# Designing a minibinder against RimM

A tyrosine on a strand of ribosome maturation factor RimM, from Baekduia, offers a binder both an aromatic ring to lean on and a hydroxyl to hydrogen-bond with.

Target sequence: MADADPAALQAAGALISVGRIGRAHGLDGSFYVTQPRERVLGGAVALIVDGAEVAIVRHDGTPSRPILRLAGVGSREAIERLRGTDLWMRRADAPPLEQDEWYAEDLIGCRVVDGEVAVGVVAKLLPYPSCDLLEVQRPMAGAKALWVPLISDAVRTVDLEAQLIDVNLAFLGEDA

Starting design, a 75-residue minibinder: QEIKEEDINVEETLELIKEKSPSYYNMLMALFGEDYKEFADELKELIIYFVENYEDEGSPENIRELVREIRELIR

This is the structural model for those sequences.
């Protein structure tokens, strides 16, 4: 599979982040997933880890706190060395998104406005219970990042074609 | 170490969050509105989720610092 180079796939936007390797669960190489993309990860049979595709050989836990084990990683010591490593999946293998659900890779870099007022640029999409969060980097030096929940009270529109997201700073208790 | 809801003082933890990350505090208040005290259990669940999911190197340093401070407060 000459086109199975995960680095090339990631550069082309063909991979999506679905979680990270968290703490070990027991001694057999099982681990908790942190920041899981619940709907996408729930049906996964393989993941891309450190640039290599690897089969999932155990999938337990709950949707918000999944437990996985990966082929070839069979000890607590081995999985602890991988803690914090991102888990990726081919975008083509992901199920359809729901109406208010987004891939991080599509939102990062979008300009954020409140009506006609510039607010910042999306730096990250953060999984959170019941909704995802935008992390918005503001342009002023030293400004703290702004966390915006992806809910209709806080986000008026998401226009991926224009790369523009309109938010409601007043709902967030924020000033421009 | 695992964090239990019974170990969380919501008022103290929210004060710490407000001080260290006003945006996160405002987001939590926006989710629950004026009735957040009636949703203390839900807030504890969200705080536990935050601590468990944003502790590792994939998170910015200031977020990891807040997580550590929350763990110290809960102790």
């Amino acid at each position: 599979m000459a086109d199975a180079d995960p680095a090339a796939l990631q550069a082309a936007g063909a991979l999506i982040s679905v979680g990270r390797i968290g703490r070990a669960h027991g001694l057999d190489g099982s681990f908790y997933v942190t920041q899981p993309r619940e709907r996408v990860l729930g049906g996964a049979v393989a993941l891309i880890v450190d640039g290599a595709e690897v089969a999932i050989v155990r999938h337990d836990g709950t949707p918000s706190r999944p437990i996985l084990r990966l082929a070839g990683v069979g000890s607590r010591e081995a999985i602890e060395r991988l803690r914090g490593t991102d888990l990726w999946m081919r975008r083509a293998d992901a199920p359809p998104l729901e109406q208010d659900e987004w891939y991080a890779e599509d939102l990062i870099g979008c300009r954020v406005v409140d009506g006609e007022v510039a607010v910042g640029v999306v730096a990250k999409l953060l999984p959170y219970p019941s909704c995802d969060l935008l992390e918005v980097q503001r342009p002023m030096a030293g400004a703290k990042a702004l966390w915006v929940p992806l809910i209709s009270d806080a986000v008026r529109t998401v226009d991926l074609e224009a790369q523009l997201i309109d938010v409601n700073l007043a709902f967030l208790g924020e000033d421009a | 170490q695992e964090i239990k809801e019974e170990d969380i003082n919501v008022e103290e933890t929210l004060e710490l969050i407000k001080e260290k990350s006003p945006s996160y505090y405002n987001m939590l208040m926006a989710l629950f509105g004026e009735d957040y005290k009636e949703f203390a259990d839900e807030l504890k669940e969200l705080i536990i989720y935050f601590v468990e999911n944003y502790e590792d190197e994939g998170s910015p340093e200031n977020i990891r610092e807040l997580v550590r401070e929350i763990r110290e407060l809960i102790r």

That tyrosine is the target's Tyr128, and the binder's second and third helices meet it and nearby Trp147. All structures and outcomes here are computed from models of the interface rather than measured. Each mutant is made from, and compared with, the best design so far, called the reference. Edits always refer to the binder.

## 1. F50L/R71E

Phe50, in the binder's third helix, rests against the target's Trp147, while Arg71, in the fourth, has no lasting contact. Would F50L/R71E be expected to mature affinity?

No, predicted affinity erodes. Neither new residue holds on to the target, and the pose shifts. Leucine may be a poor substitute for a ring against tryptophan, though the charge reversal could also contribute.

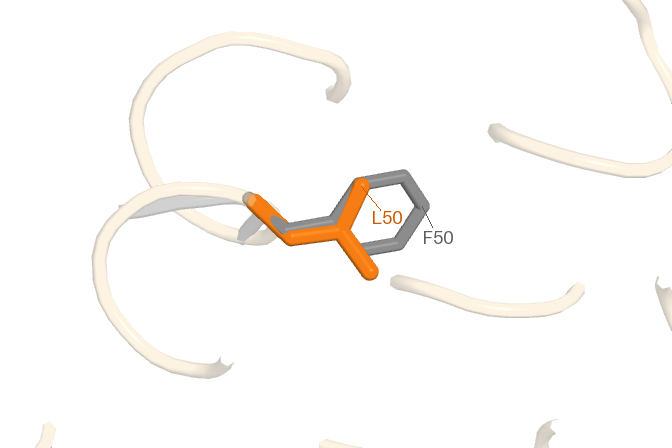
F50L, with the old binder laid onto the new pose and no target residue near enough to draw; close-ups show old side chains gray, new ones orange and target residues blue. Only one of the repeated predictions is pictured each time, with dashes for its possible hydrogen bonds; the description keeps to bonds found in a majority of the models.

## 2. E2Q/D56N

In the binder's loops, Glu2 grazes the target's Arg23 and Arg65, and Asp56 forms a salt bridge with its Arg83. Is E2Q/D56N a gain, a loss or neutral for predicted binding?

A loss. Gln2 has no steady partner, Asn56 only brushes the target's Lys144, and in the shifted pose the binder's Phe50 leaves Trp147. Removing negative charge beside arginines is a likely cause.

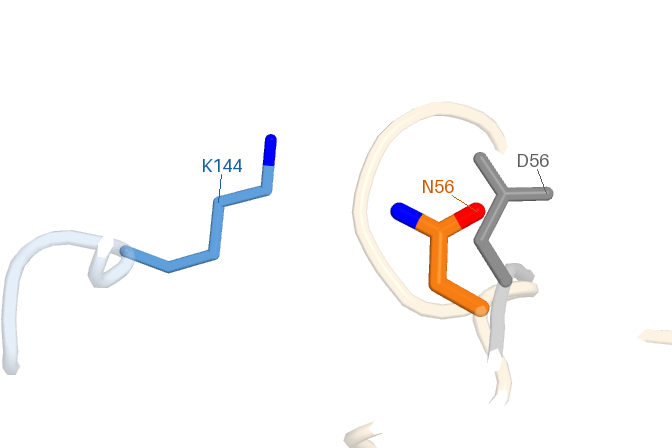
D56N near the target's Lys144, with the old binder laid onto the new pose.

## 3. S23A/M27Q

In the binder's second helix, Ser23 touches the target's Leu146 and hydrogen-bonds to its Trp147 backbone; Met27 lies against its Tyr128, Leu133 and Pro149. Does S23A/M27Q compromise modelled recognition?

Yes, severely. No reliable pose emerges. A polar glutamine probably suits this hydrophobic patch badly, but serine's hydroxyl disappears in the same mutant.

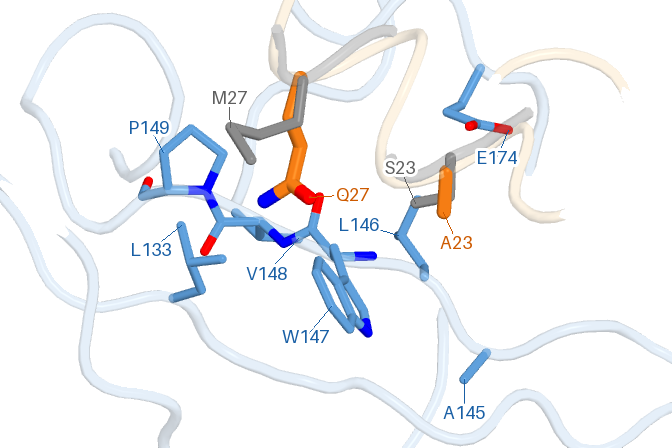
S23A/M27Q laid onto the earlier pose, by target residues including Leu133, Leu146, Trp147 and Pro149.

## 4. S23D/Y54W

The binder's Ser23 bonds to the target's Trp147 backbone. Its loop residue Tyr54 contacts the target's Gln35 and Leu126 and hydrogen-bonds to the Pro127 backbone. Would the models prefer S23D/Y54W for engaging RimM?

No, the reference is predicted to bind far better. The mutant cannot be placed with confidence. A charge beside the target's Leu146, an oversized ring at position 54, or both may be responsible.

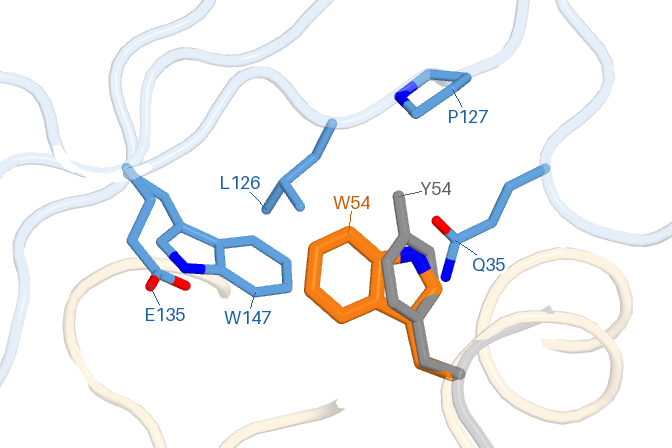
Y54W laid onto the earlier pose, among the target's Gln35, Leu126, Pro127, Glu135 and Trp147.

## 5. F39N/L46A

In the binder's third helix, Phe39 has no regular partner, and Leu46 sits against the target's Tyr128 and Pro129. Is predicted binding preserved, improved or reduced by F39N/L46A?

Improved, and this mutant becomes the reference. Ala46 keeps Tyr128 but gives up Pro129, while Asn39 makes no steady contact. These contacts do not explain the gain, and neither edit can be credited alone.

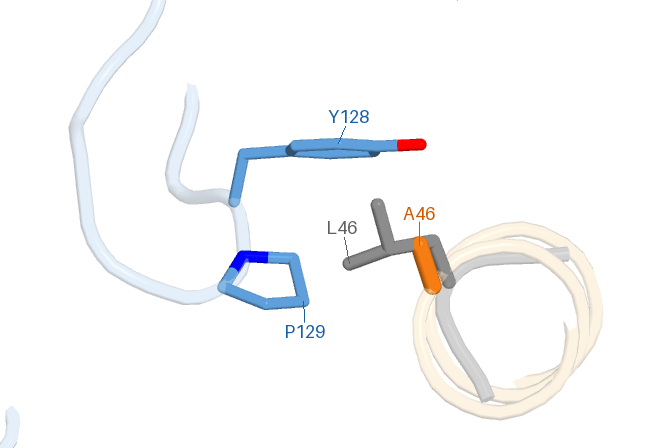
L46A beside the target's Tyr128 and Pro129.

## 6. L28R

Leu28, in the binder's second helix, just reaches the target's Tyr128. Would L28R count as affinity-maturing in the models?

No, predicted affinity falls sharply, and no dependable pose is found. A charged side chain may disturb the hydrophobic surroundings of Tyr128 or the binder's own packing.

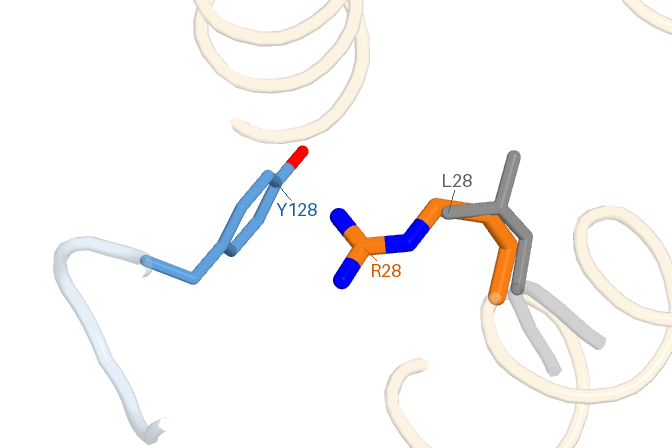
L28R near the target's Tyr128.

## 7. L28M

The binder's Leu28 still only skims the target's Tyr128. Should L28M be called a predicted gain, a loss or neutral?

Neutral, so the reference stays. Met28 skims Tyr128 too. Elsewhere, the binder's Phe32 gains contact with that ring and its Glu55 loses a salt bridge to the target's Arg83. Methionine probably passes where arginine does not because it is uncharged and hydrophobic.

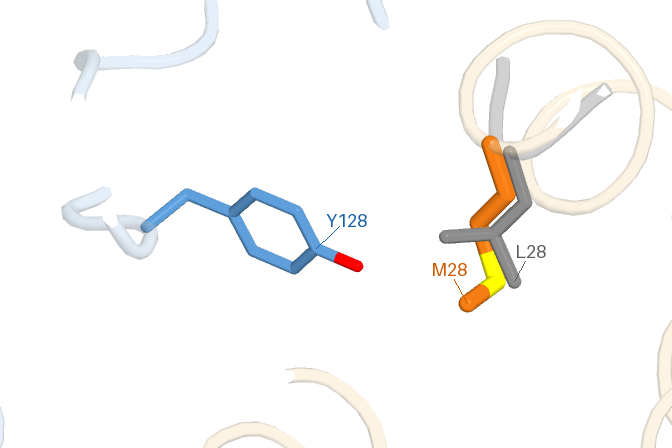
L28M near the target's Tyr128.

## 8. Y49N

Tyr49, in the binder's third helix, covers the target's Pro127, Tyr128 and Pro129. Is Y49N expected to compromise recognition?

Yes, modelled recognition suffers. Asn49 reaches only Tyr128. New contacts appear elsewhere, but the binder's Ser23 and Asn53 lose hydrogen bonds to the target's Trp147 and Gln35. Aromatic rings pack well on proline, and a small amide probably cannot span this stretch.

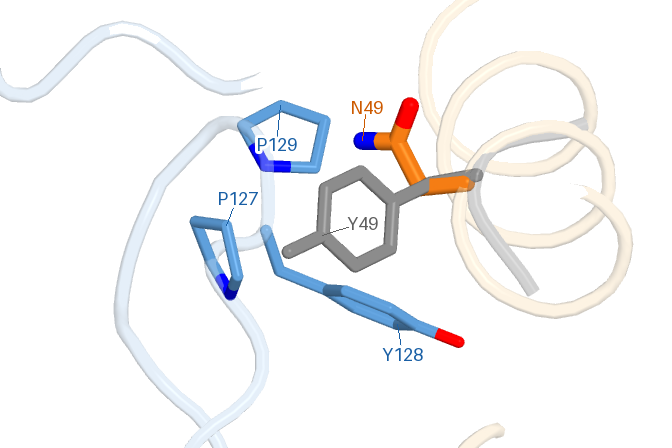
Y49N by the target's Pro127, Tyr128 and Pro129, with the old binder laid onto the new pose.

## 9. N53Y/E55K

Asn53, ending the binder's third helix, touches the target's Thr34 and exchanges hydrogen bonds with its Gln35. The binder's Glu55 pairs with the target's Arg83. Would N53Y/E55K be preferred over the reference?

No, the reference has much better predicted binding. The pose shifts, Tyr53 lies against the target's Lys124 and Leu126, and Lys55 finds no partner. The salt bridge from the binder's Glu52 to the target's Arg65 also goes. Both lost hydrogen bonds and reversed charge are plausible causes.

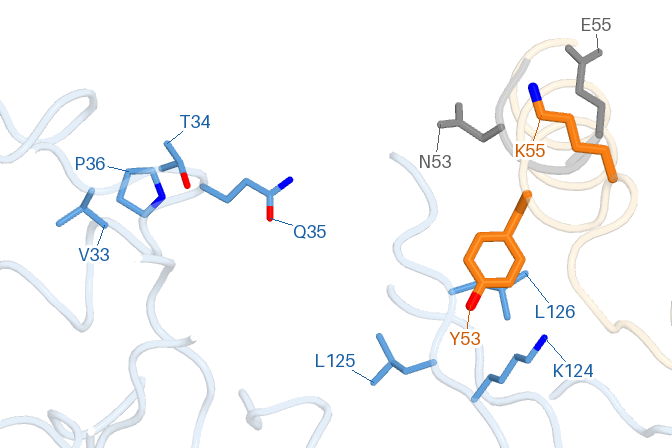
N53Y/E55K with target residues including Thr34, Gln35, Lys124 and Leu126.

## 10. M27V/P60S

The binder's Met27 contacts the target's Tyr128, Leu133, Trp147 and Pro149, while Pro60, in a loop, brushes its Lys124 and Glu135. Does M27V/P60S preserve, improve or reduce computed binding?

It improves it, and both edits are carried forward. Val27 keeps Trp147 and Pro149, and Ser60 has no lasting contact. The binder's Leu31 trades Pro149 for the target's Cys131 and Ile151. A compact valine may let the helix settle differently, although P60S could share the credit.

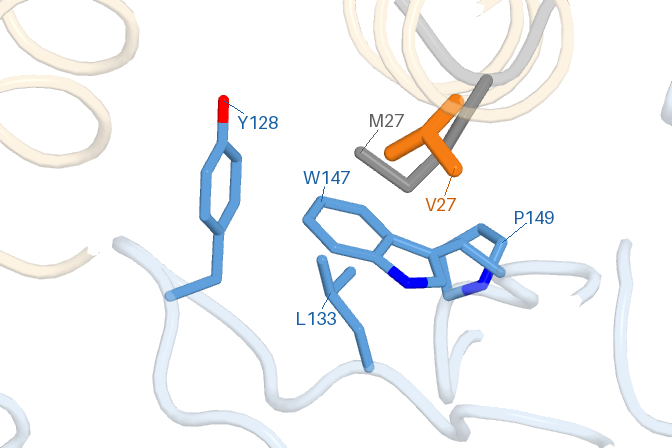
M27V among the target's Tyr128, Leu133, Trp147 and Pro149.

## 11. E52A

Glu52, in the binder's third helix, lies against the target's Arg65 and forms a salt bridge with it. Would E52A be expected to mature affinity?

No, predicted affinity erodes greatly. Ala52 makes no steady contact, and the binder adopts a different pose. Since this edit comes alone, it suggests that the charge pair helps set the binder's orientation.

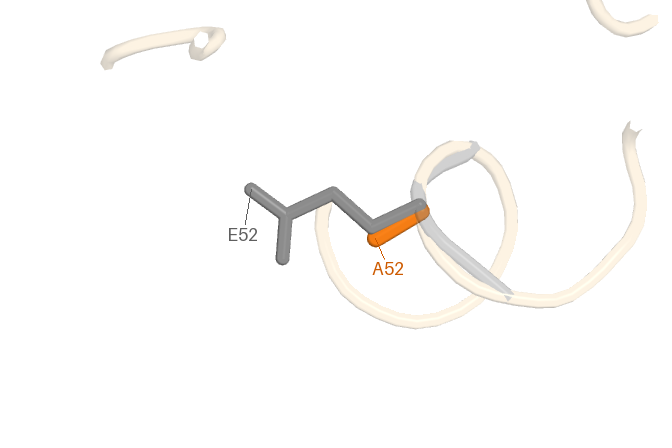
E52A, with the old binder laid onto the new pose and no target residue within drawing range.

## 12. S23M/Y54F

The binder's Ser23 and Tyr54 hydrogen-bond to the target's backbone at Trp147 and Pro127, and Tyr54 also touches Gln35 and Leu126. Is S23M/Y54F a predicted gain, a loss or neutral?

Neutral, and the edits are not kept. Both bonds vanish, but Met23 nestles against the target's Leu146 and Trp147, and Phe54 against its Leu126, Tyr128 and Trp147. Hydrophobic packing appears to compensate for the missing hydroxyls.

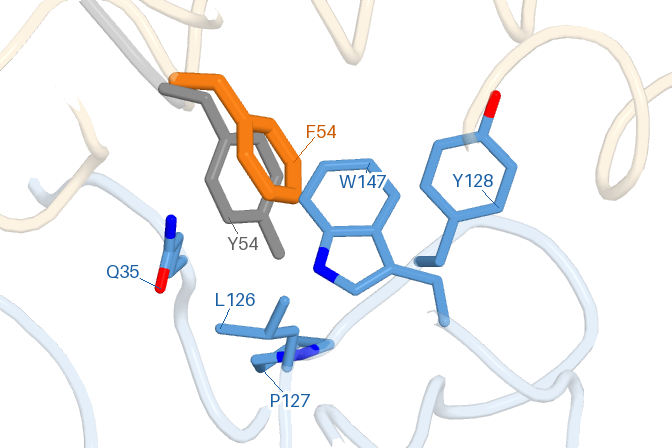
Y54F among the target's Gln35, Leu126, Pro127, Tyr128 and Trp147.

## 13. E52Y/E55K

The binder's Glu52 pairs with the target's Arg65, and its Glu55 now pairs with the target's Arg23 and Arg83. Does E52Y/E55K compromise recognition in the models?

Yes, heavily. Neither new residue keeps a contact, and the binder docks differently. These arginines likely call for acidic partners. Losing Glu52 is already costly alone, so the lysine's share is unclear.

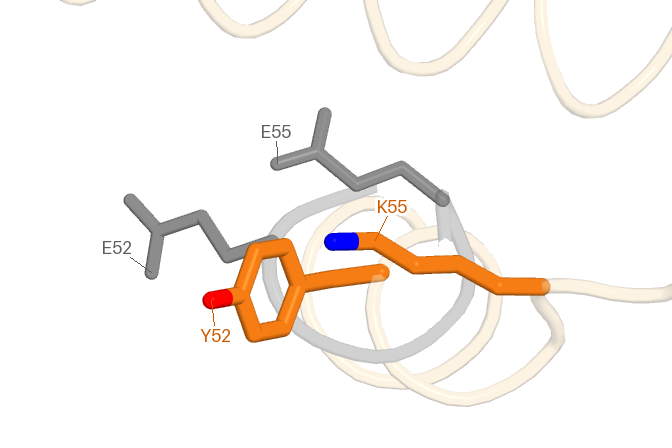
E52Y/E55K, with the old binder laid onto the new pose and no target residue close enough to show.

## 14. Y49R

The binder's Tyr49 spans the target's Pro127, Tyr128 and Pro129. Would Y49R be favored over the reference for engaging RimM?

No, the reference is predicted to bind far better. In a different pose, Arg49 hydrogen-bonds to Tyr128 and leans on the target's Trp147. Like asparagine, it leaves both prolines, suggesting that this site wants a ring, and length alone will not do.

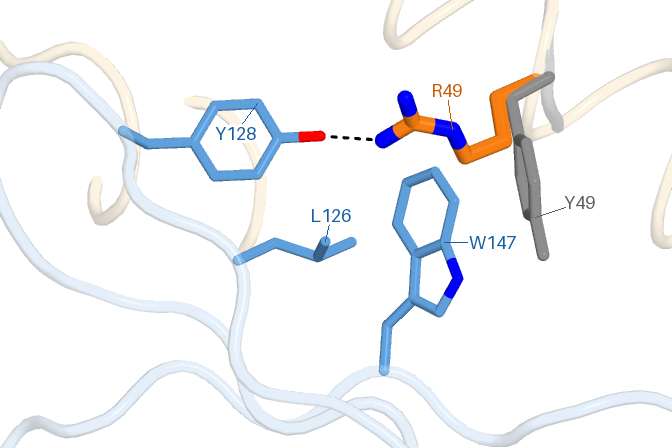
Y49R by the target's Leu126, Tyr128 and Trp147, with the old binder laid onto the new pose.

## 15. V27A

The binder's Val27 fits against the target's Trp147 and Pro149. Is modelled binding preserved, improved or reduced by V27A?

Reduced. Ala27 hardly reaches either, although the binder's Leu28 and Leu31 pick up the target's Tyr128 and Pro149, respectively. Alanine is probably too small to fill the space.

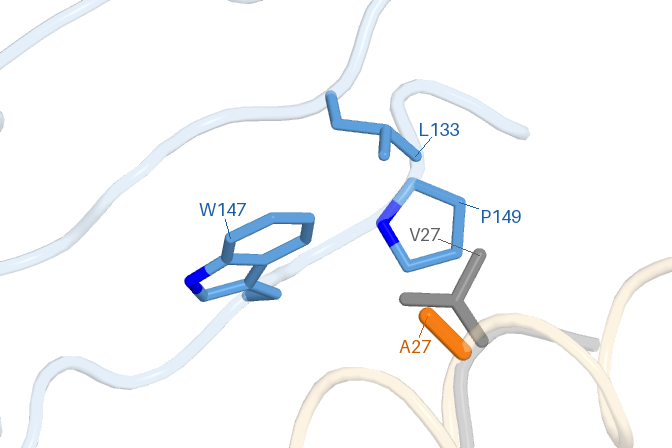
V27A beside the target's Leu133, Trp147 and Pro149.

## 16. N26I/L31I

In the binder's second helix, Asn26 hydrogen-bonds to the target's Glu174, and Leu31 contacts its Tyr128, Cys131 and Ile151. Would N26I/L31I count as maturing predicted affinity?

No, it erodes it markedly. Ile26 touches the target's Leu172 but cannot replace the hydrogen bond, Ile31 misses Ile151, and the binder's Val27 slips from Pro149 toward Leu133. Either the lost polar link or isoleucine's different branching could be at fault.

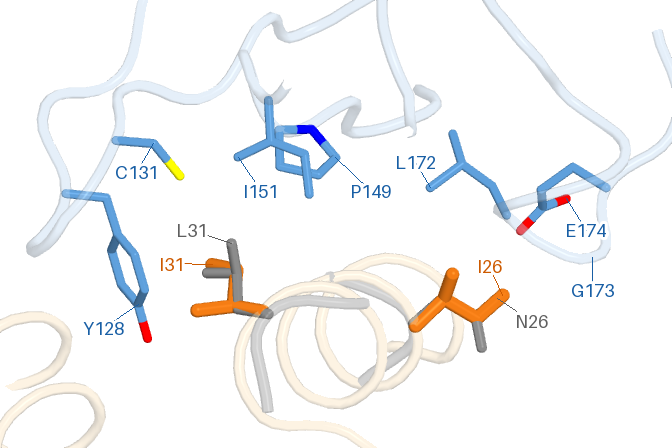
N26I/L31I with target residues including Tyr128, Cys131, Ile151, Leu172 and Glu174.

## 17. Y54H

The binder's Tyr54 rests on the target's Gln35 and Leu126 and bonds to its Pro127 backbone. Is Y54H a gain, a loss or neutral for computed binding?

A large loss. The pose changes, leaving His54 grazing the target's Lys144 and Ala145. Phenylalanine is tolerated here alongside S23M, so histidine's smaller, more polar ring may matter more than the missing hydroxyl.

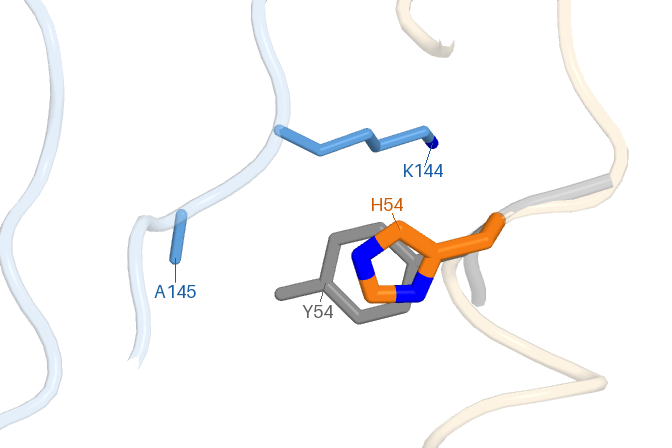
Y54H near the target's Lys144 and Ala145, with the old binder laid onto the new pose.

## 18. G58S

Gly58, in a binder loop, hydrogen-bonds through its backbone to the target's Lys124. Is G58S expected to compromise recognition?

No, predicted recognition improves, and the edit is kept. Ser58 retains that bond, adds another to the target's Gln35 and touches its Arg20. A small hydroxyl side chain seems to reach polar partners that glycine cannot.

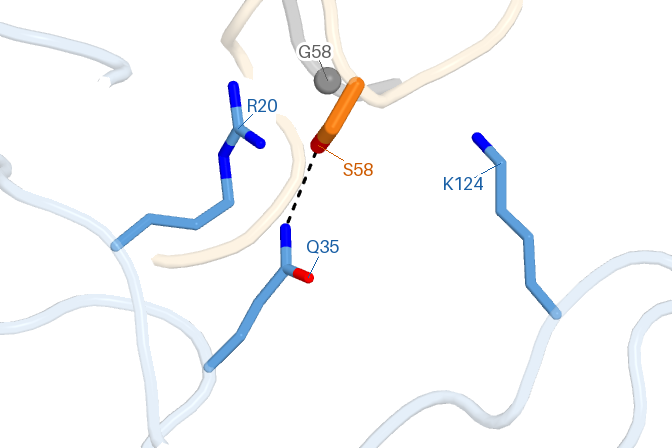
G58S among the target's Arg20, Gln35 and Lys124.

## What does RimM want from a binder?

The best design carries M27V, F39N, L46A, G58S and P60S. Its modelled interface is confident, and its predicted binding is far better than the starting design's.

Final sequence: QEIKEEDINVEETLELIKEKSPSYYNVLMALFGEDYKENADELKEAIIYFVENYEDESSSENIRELVREIRELIR

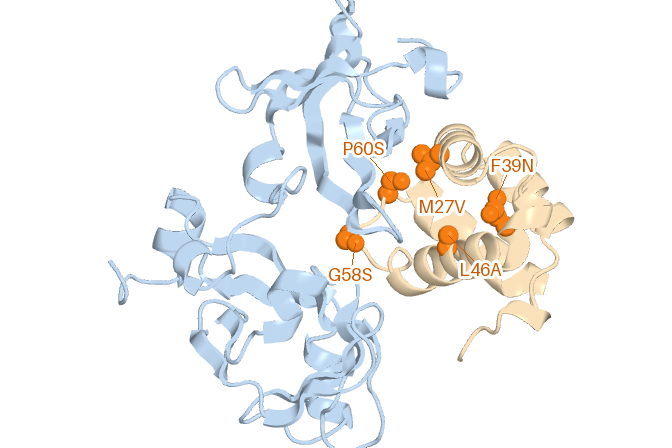
The final complex, with the target pale blue, the binder pale orange and side chains that differ from the start as orange spheres.

The predictions favor hydrophobic cover for the target's Tyr128, Trp147 and neighboring prolines. On the binder, that means aromatic rings at 24, 49, 50 and 54, with tyrosine or possibly phenylalanine at 54. It also means valine over alanine at 27, leucine or methionine at 28, and leucine at 31. Alanine suffices at 46.

Around this core, the models favor acidic binder residues at 52, 55 and 56, which finally face the target's Arg65, Arg23 and Arg83, and Arg20, respectively. The binder's Ser23, Asn26, Asn53 and Ser58 supply hydrogen bonds, though Ser23 appears replaceable by methionine when paired with Y54F.

The predictions argue against arginine at 28 or 49, asparagine at 49, histidine at 54, and removing the acid at 52. Lysine at 55, glutamine at 27, aspartate at 23 and tryptophan at 54 also look risky, but each appears only alongside another edit.